The binder covers a patch of a NUDIX hydrolase from Ezakiella where the target's C-terminal helix lies beside several strands and a short loop. The binder itself is a helical minibinder of 75 residues.

Target sequence: MVISCGGVVINKNNELLVLQKKNGYYCLPKGRVEEGENWETTALREVKEETNIDARIIQYIDTVYYKMNVGKGKSYPKKVKWFLMEATSFDTKPQRKEGFVYTNFISLEKAKKLLSYENERYIVRKAYKILEKNDQLYTDC

Starting binder: QEESLEDEEERLEERYARFGIPFRILKFIAVLRFEQQMERAGQELTPATEQQAEAMALERLRRMAEKLEARRRAQ

The binder's second helix runs across the target's Ile58, Leu131, Asn134 and Tyr138 toward Lys12, and its third helix meets Tyr138 and Cys141. Nothing is measured in the lab: the structures are computed, and each effect is judged by how a prediction rates the interface. Each variant is compared with the reference, the best design up to that point. Substituted residues are always the binder's, and their contact partners are the target's.

The first variant combines Phe28Leu, Ile29Pro and Arg33Tyr. Phe28 lies against Ile58, Glu86 and Leu131, and Ile29 against Asn134, Asp135 and Tyr138, while Arg33 forms a salt bridge with Asp135 and a hydrogen bond to Thr139. It scores below the reference and cannot be placed reliably. Proline probably disturbs the helix, though the lost ring and charge could also matter.

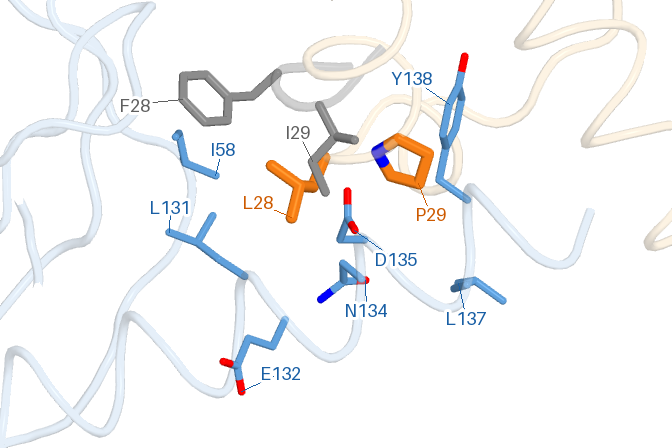
Phe28Leu and Ile29Pro are laid onto the earlier pose near Ile58, Leu131 and Tyr138, with old side chains gray, new ones orange and target residues blue. Here and below, any dashes link polar atoms that lie close in one sampled model; the description keeps to bonds found in a majority of the models.

Ile25Gln, Leu26Asn and Met64Tyr replace side chains that touch Ile58, Gln59 and Asn134; Asn134 and Leu137; and Tyr138 and Cys141, respectively. The set is predicted to be damaging, and the binder's position becomes uncertain. Trading two neighboring hydrocarbon side chains for amides plausibly weakens the nonpolar face of the helix.

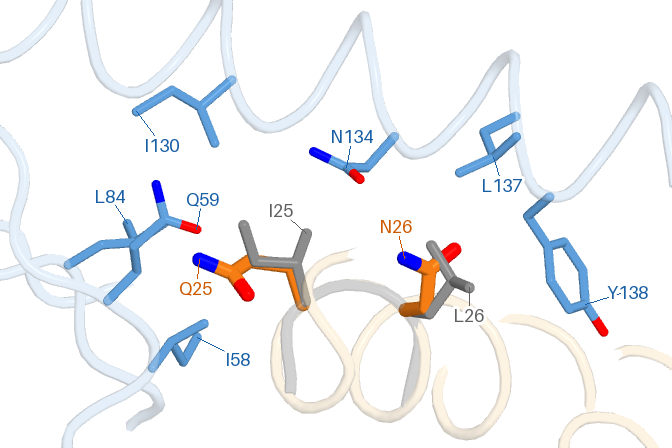
Ile25Gln and Leu26Asn are overlaid on the earlier pose beside the target's Ile58, Gln59, Asn134 and Leu137.

Pro22Phe changes a loop residue that grazes Gln59 and Asn134, and Ile29Tyr changes the one resting on Asn134, Asp135 and Tyr138. This pair scores below the reference, with no dependable placement. A tyrosine ring may be too large to sit against the target's helix, although the loop change is not excluded.

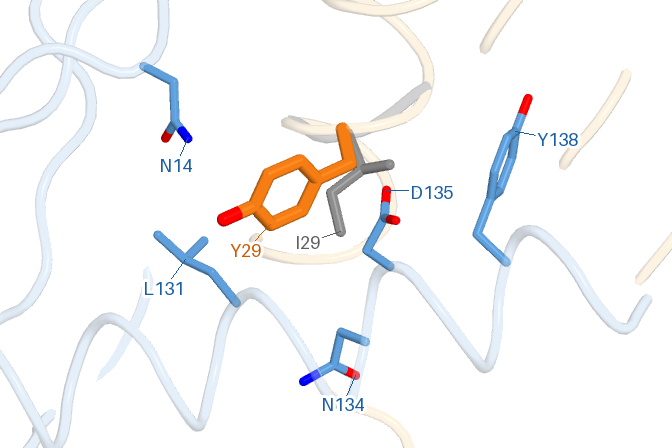
Ile29Tyr is shown on the earlier pose with the target's Asn134, Asp135 and Tyr138.

Arg24 touches Ile58 and hydrogen-bonds to the Ile57 backbone, Ala30 meets Tyr138, and Leu32 meets Lys12. Changing them through Arg24Leu, Ala30Tyr and Leu32Pro is predicted to be damaging. No trustworthy complex emerges, and there are several suspects: a lost hydrogen bond donor, added bulk and a proline within the helix.

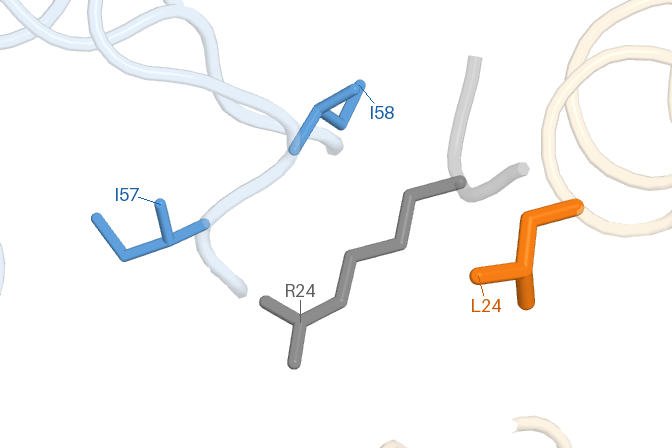
Arg24Leu is superimposed on the earlier pose next to the target's Ile57 and Ile58.

Leu26Pro, Ala30Leu and Leu32Ala alter the contacts with Asn134 and Leu137, with Tyr138, and with Lys12, in that order. The variant scores below the reference, again without a settled orientation. Proline removes a backbone hydrogen bond donor as well as the leucine's reach, and leucine at 30 may crowd Tyr138.

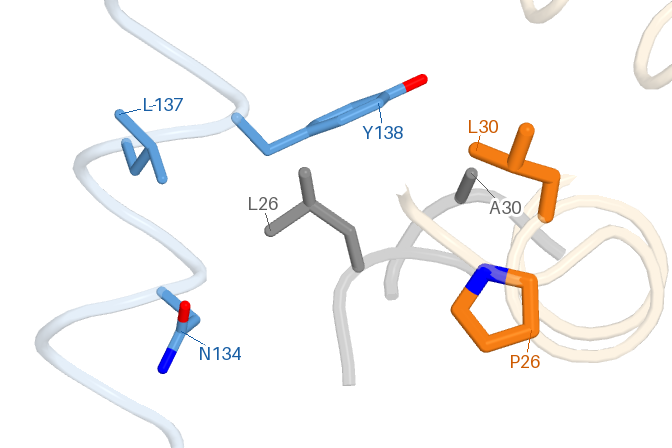
Leu26Pro and Ala30Leu are laid onto the earlier pose by the target's Asn134, Leu137 and Tyr138.

Ile25Leu reshapes the residue between Ile58, Gln59 and Asn134, Glu35Asp shortens the salt bridge partner of Lys12, and Lys67Arg changes a marginal contact with Cys141. Conservative as they are, together they are predicted to be damaging, and the docking is uncertain. Position 25 may be sensitive to where its side chain branches, or aspartate may fall short of Lys12.

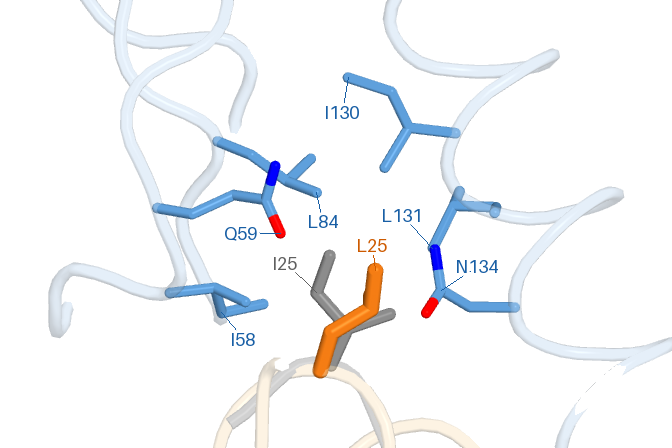
Ile25Leu appears among the target's Ile58, Gln59, Ile130 and Asn134.

Ile25Thr changes the same site, alongside Lys27Arg, near the like-charged Arg56, and Leu45Ile, in a loop with no lasting target contact. This variant scores far above the reference and replaces it. Thr25 still touches Ile58 and Asn134 and now hydrogen-bonds to Gln59; Arg27 remains near Arg56, and the binder's Arg24 loses its bond to Ile57. Threonine is the likeliest contributor, since a compact branched side chain could fit this partly polar site well, but its effect is not isolated.

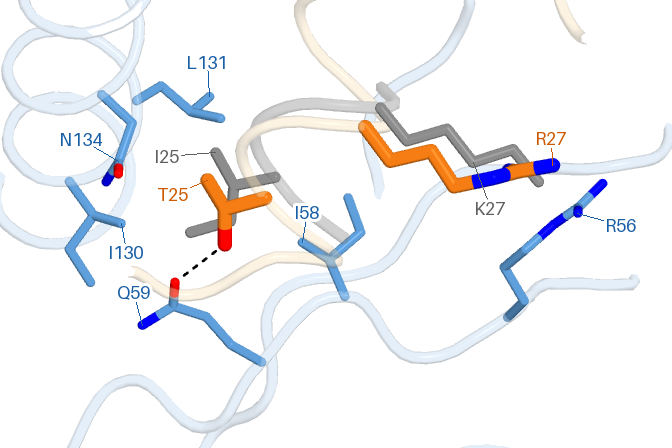
Ile25Thr and Lys27Arg are shown with the target's Arg56, Ile58, Gln59 and Asn134.

Pro22Tyr, Thr25Gln and Arg33Ser act on a proline now touching Asn134, the threonine bonded to Gln59, and the arginine that engages Asp135, Tyr138 and Thr139. The prediction is strongly damaging, with no reliable arrangement of the two chains. Serine cannot replace the salt bridge, and glutamine may be too long for position 25.

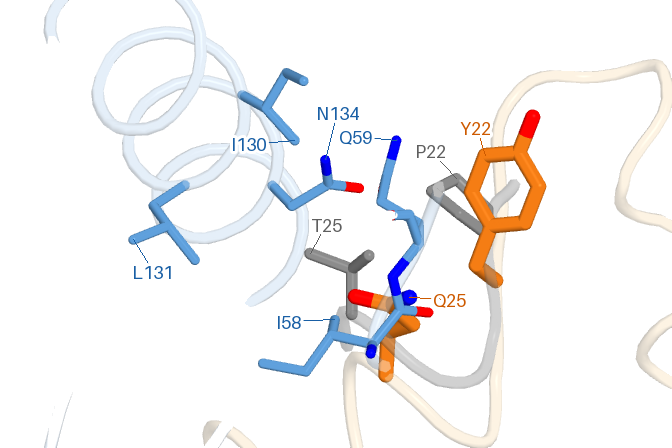
Thr25Gln and Pro22Tyr are overlaid on the earlier pose near the target's Ile58, Gln59 and Asn134.

Glu39Arg, made alone, reverses the charge of a second-helix residue that has no consistent partner. It is predicted to be advantageous and is carried forward. Arg39 hydrogen-bonds to Asn13, while the binder's Glu35 loses its salt bridge with Lys12. The long arginine apparently extends the interface to the target's loop, enough to outweigh that loss.

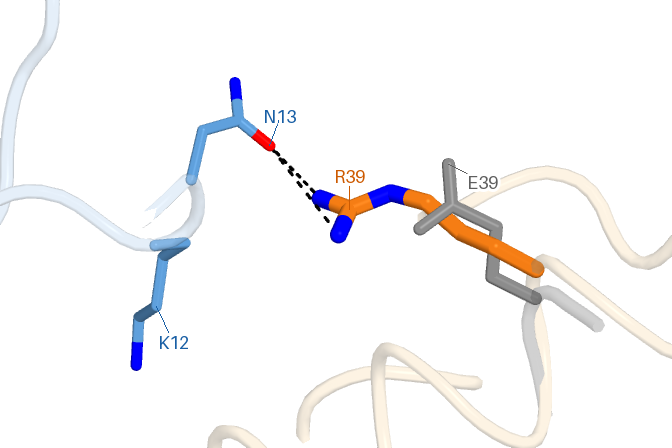
Glu39Arg is drawn beside the target's Lys12 and Asn13.

Thr25Ser comes with Arg60Phe and Leu68Val. Thr25 bonds to Gln59, Arg60 rests on Tyr138 and bonds to the backbones of Tyr138 and Cys141, and Leu68 just brushes Cys141. The result scores far below the reference. Ser25 bonds to Asn134 instead, Phe60 touches Tyr138 without either hydrogen bond, and Val68 makes no sustained contact. A new salt bridge from the binder's Arg27 to Glu86 does not compensate, probably because both the threonine methyl and the Arg60 bonds are gone.

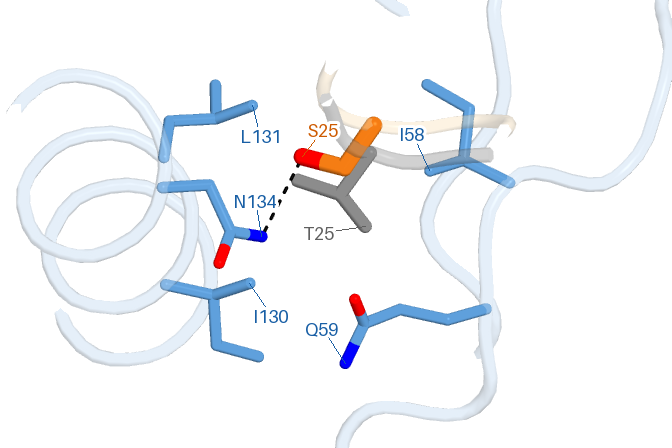
Thr25Ser is seen with the target's Ile58, Gln59 and Asn134.

Ile29Val trims a side chain touching Leu131, Asn134, Asp135 and Tyr138, and Ala53Ile enlarges one with no regular target contact. The pair scores above the reference and takes its place. Val29 gives up only Leu131, while the binder's Val31, Leu32 and Arg39 gain contact with Lys12, Asn14 and Asn13, respectively, and Arg60 loses its bond to the Tyr138 backbone. The smaller residue may let the helix settle toward the target's loop, though Ile53 could act within the binder.

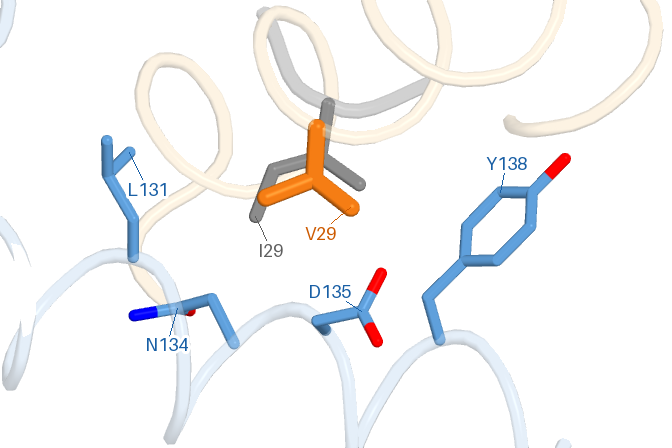
Ile29Val is shown against the target's Leu131, Asn134, Asp135 and Tyr138.

Pro22Asn, Leu26Ile and Glu50Ser change a residue at the fringe of Gln59 and Asn134, one lying on Asn134, Leu137 and Tyr138, and one touching Phe90. They are predicted to be advantageous, and all three enter the reference. Asn22 stays peripheral, Ile26 keeps Asn134 and Tyr138 but leaves Leu137, and Ser50 loses Phe90. These contacts do not explain the gain.

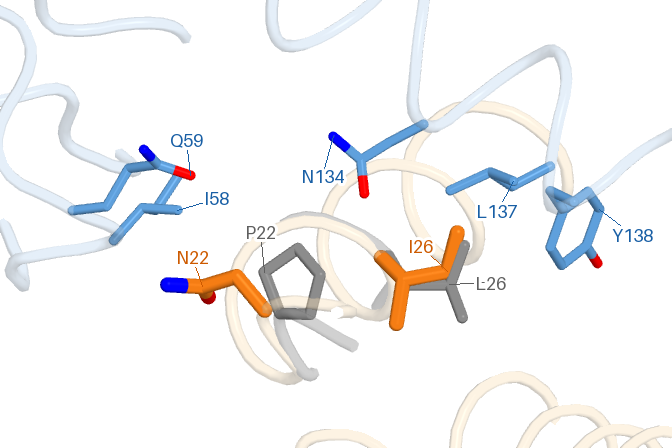
Leu26Ile and Pro22Asn appear with the target's Gln59, Asn134, Leu137 and Tyr138.

Glu6Arg lies away from the interface, Thr25Val removes the hydroxyl bonded to Gln59, and Glu54Asp shortens an acid that now bridges Lys12 and Arg56. The combination is predicted to be tolerated, scoring about level, and the reference stands. Val25 touches Ile58, Gln59, Ile130 and Asn134, the binder's Asn22 takes up a bond to Gln59, and Asp54 keeps Lys12 but loses Arg56. Valine has nearly threonine's shape, suggesting that fit matters more here than the hydroxyl.

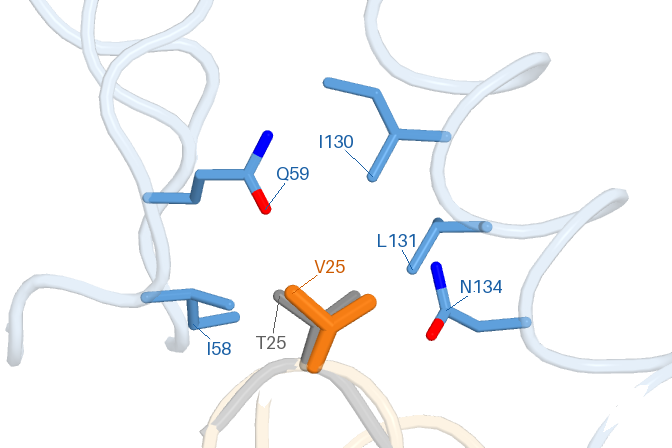
Thr25Val is surrounded by the target's Ile58, Gln59, Ile130 and Asn134.

Thr25Val returns with Arg18Ala and Phe19Leu, which change first-helix residues that do not engage the target. The variant scores about the same as the reference and is not adopted. Val25 makes the same contacts and Asn22 again bonds to Gln59, supporting the idea that threonine's own hydrogen bond is replaceable.

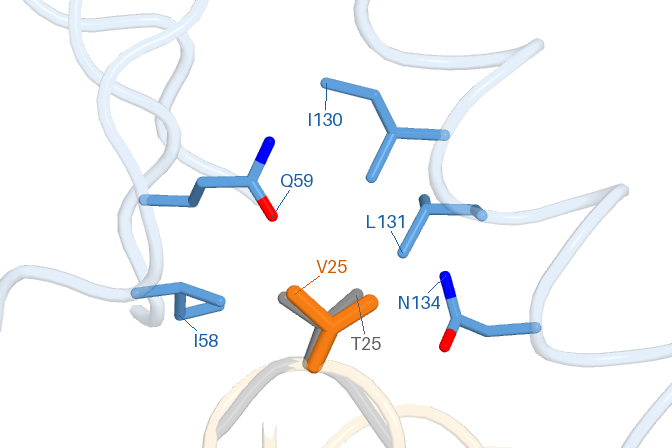
Thr25Val is shown in this variant with the target's Ile58, Gln59, Ile130 and Asn134.

Thr25Ser removes a methyl from the residue beside Ile58, Gln59 and Asn134, and Val29Glu puts an acid where valine meets Asn134, Asp135 and Tyr138. Predicted to be severely damaging, the pair leaves the binder without a credible placement. Glutamate would probably be partly buried next to the negative Asp135, and serine lacks the branch that threonine and valine share.

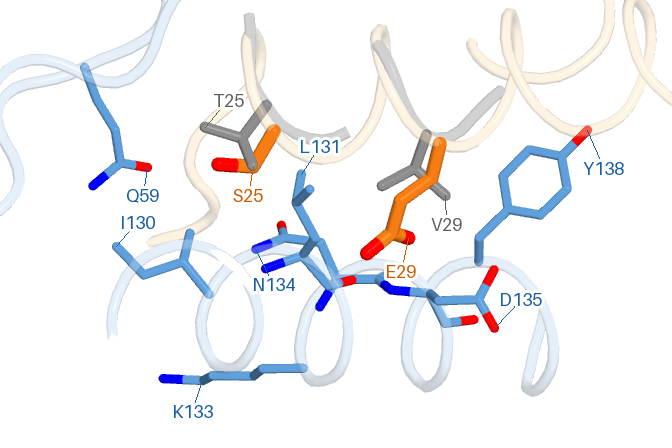
Thr25Ser and Val29Glu are laid onto the earlier pose near the target's Gln59, Asn134, Asp135 and Tyr138.

Ile26Gln, Arg60Met and Met64Tyr change three residues that all touch Tyr138; Ile26 also meets Asn134, Arg60 bonds to the Cys141 backbone, and Met64 rests on Cys141. This variant falls far below the reference. Gln26 adds hydrogen bonds to Asn134 and Tyr138, but Met60 and Tyr64 both lose Cys141, as does the binder's Leu68. Its Arg33 also loses Thr139, and its Glu54 loses Arg56. The new bonds seem a poor exchange for the hold on the target's C-terminus.

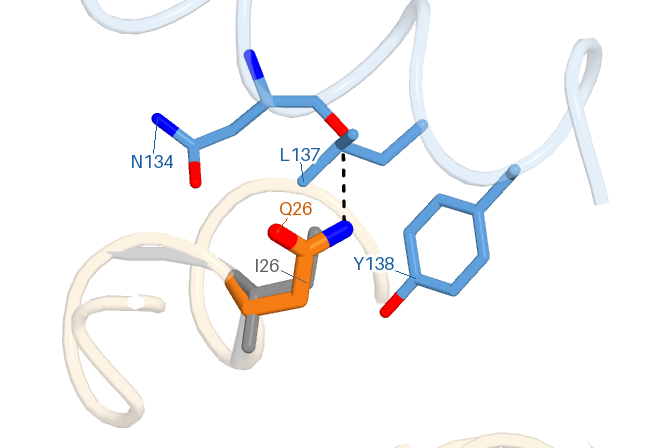
Ile26Gln is drawn with the target's Asn134, Leu137 and Tyr138.

Glu10Ala removes a charge from the binder's first helix, at a position without a stable target contact. It is predicted to be tolerated, scoring much like the reference, which is retained. Alanine makes no contact either, so there is presumably little to change at the interface.

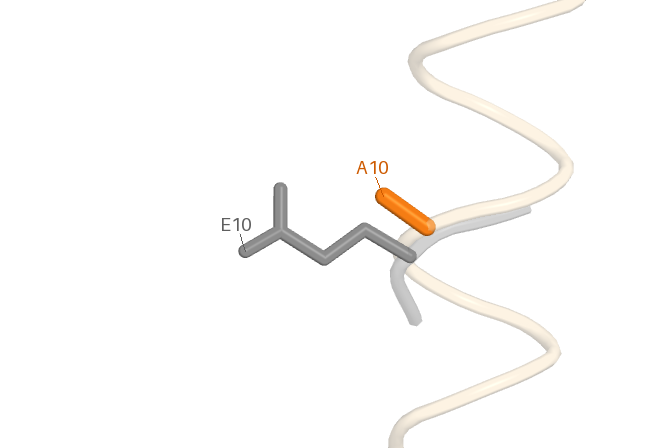
Glu10Ala is shown with no target residue close enough to be drawn.

Ala30Leu enlarges the residue against Tyr138, Glu54Asp shortens the partner of Lys12 and Arg56, and Leu68Phe enlarges a contact with Cys141. Together they score below the reference. Leu30 and Phe68 keep their partners and Asp54 loses Arg56, while the binder's Ile26 and Val29 both lose Tyr138. Since Glu54Asp was part of a tolerated variant, added bulk is the likelier cause, with Leu30 perhaps holding Tyr138 away from those neighbors.

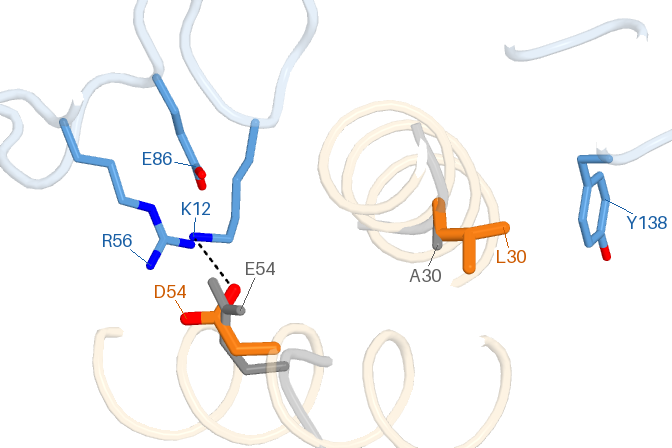
Glu54Asp and Ala30Leu appear with the target's Lys12, Arg56, Glu86 and Tyr138.

The best design overall carries Pro22Asn, Ile25Thr, Leu26Ile, Lys27Arg, Ile29Val, Glu39Arg, Leu45Ile, Glu50Ser and Ala53Ile. It scores far above the starting binder, and its interface is predicted with confidence.

Final binder: QEESLEDEEERLEERYARFGINFRTIRFVAVLRFEQQMRRAGQEITPATSQQIEAMALERLRRMAEKLEARRRAQ

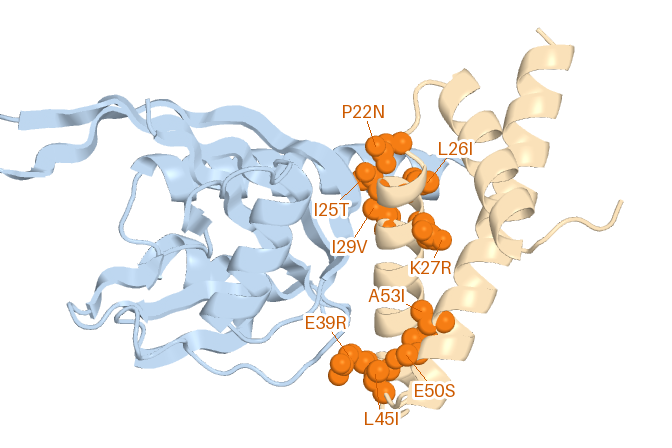
The whole final complex shows the target in pale blue and the binder in pale orange, with side chains that differ from the start as orange spheres.

The predictions favor a binder whose second helix presents compact side chains to the target's C-terminal helix: threonine or valine at 25, isoleucine at 26, valine at 29 and alanine at 30. The binder's Phe28 covers the patch around Ile58 and Leu131, and its Arg60 and Met64 close around Tyr138 and Cys141. Longer polar side chains suit the rim, with Arg24 reaching the Ile57 backbone, Arg33 reaching Asp135 and Thr139, Arg39 reaching Asn13, and an acid at 54 facing Lys12. Of these, only Arg39 is supported by a substitution made alone.

Judging from combined substitutions, the predictions disfavor proline within the second helix, serine, glutamine or leucine at 25, amides at 26, a ring or an acid at 29, bulk at 30, tyrosine at 64, and loss of the arginine at 33 or 60. Around Tyr138, they favor a close nonpolar fit over additional hydrogen bonds.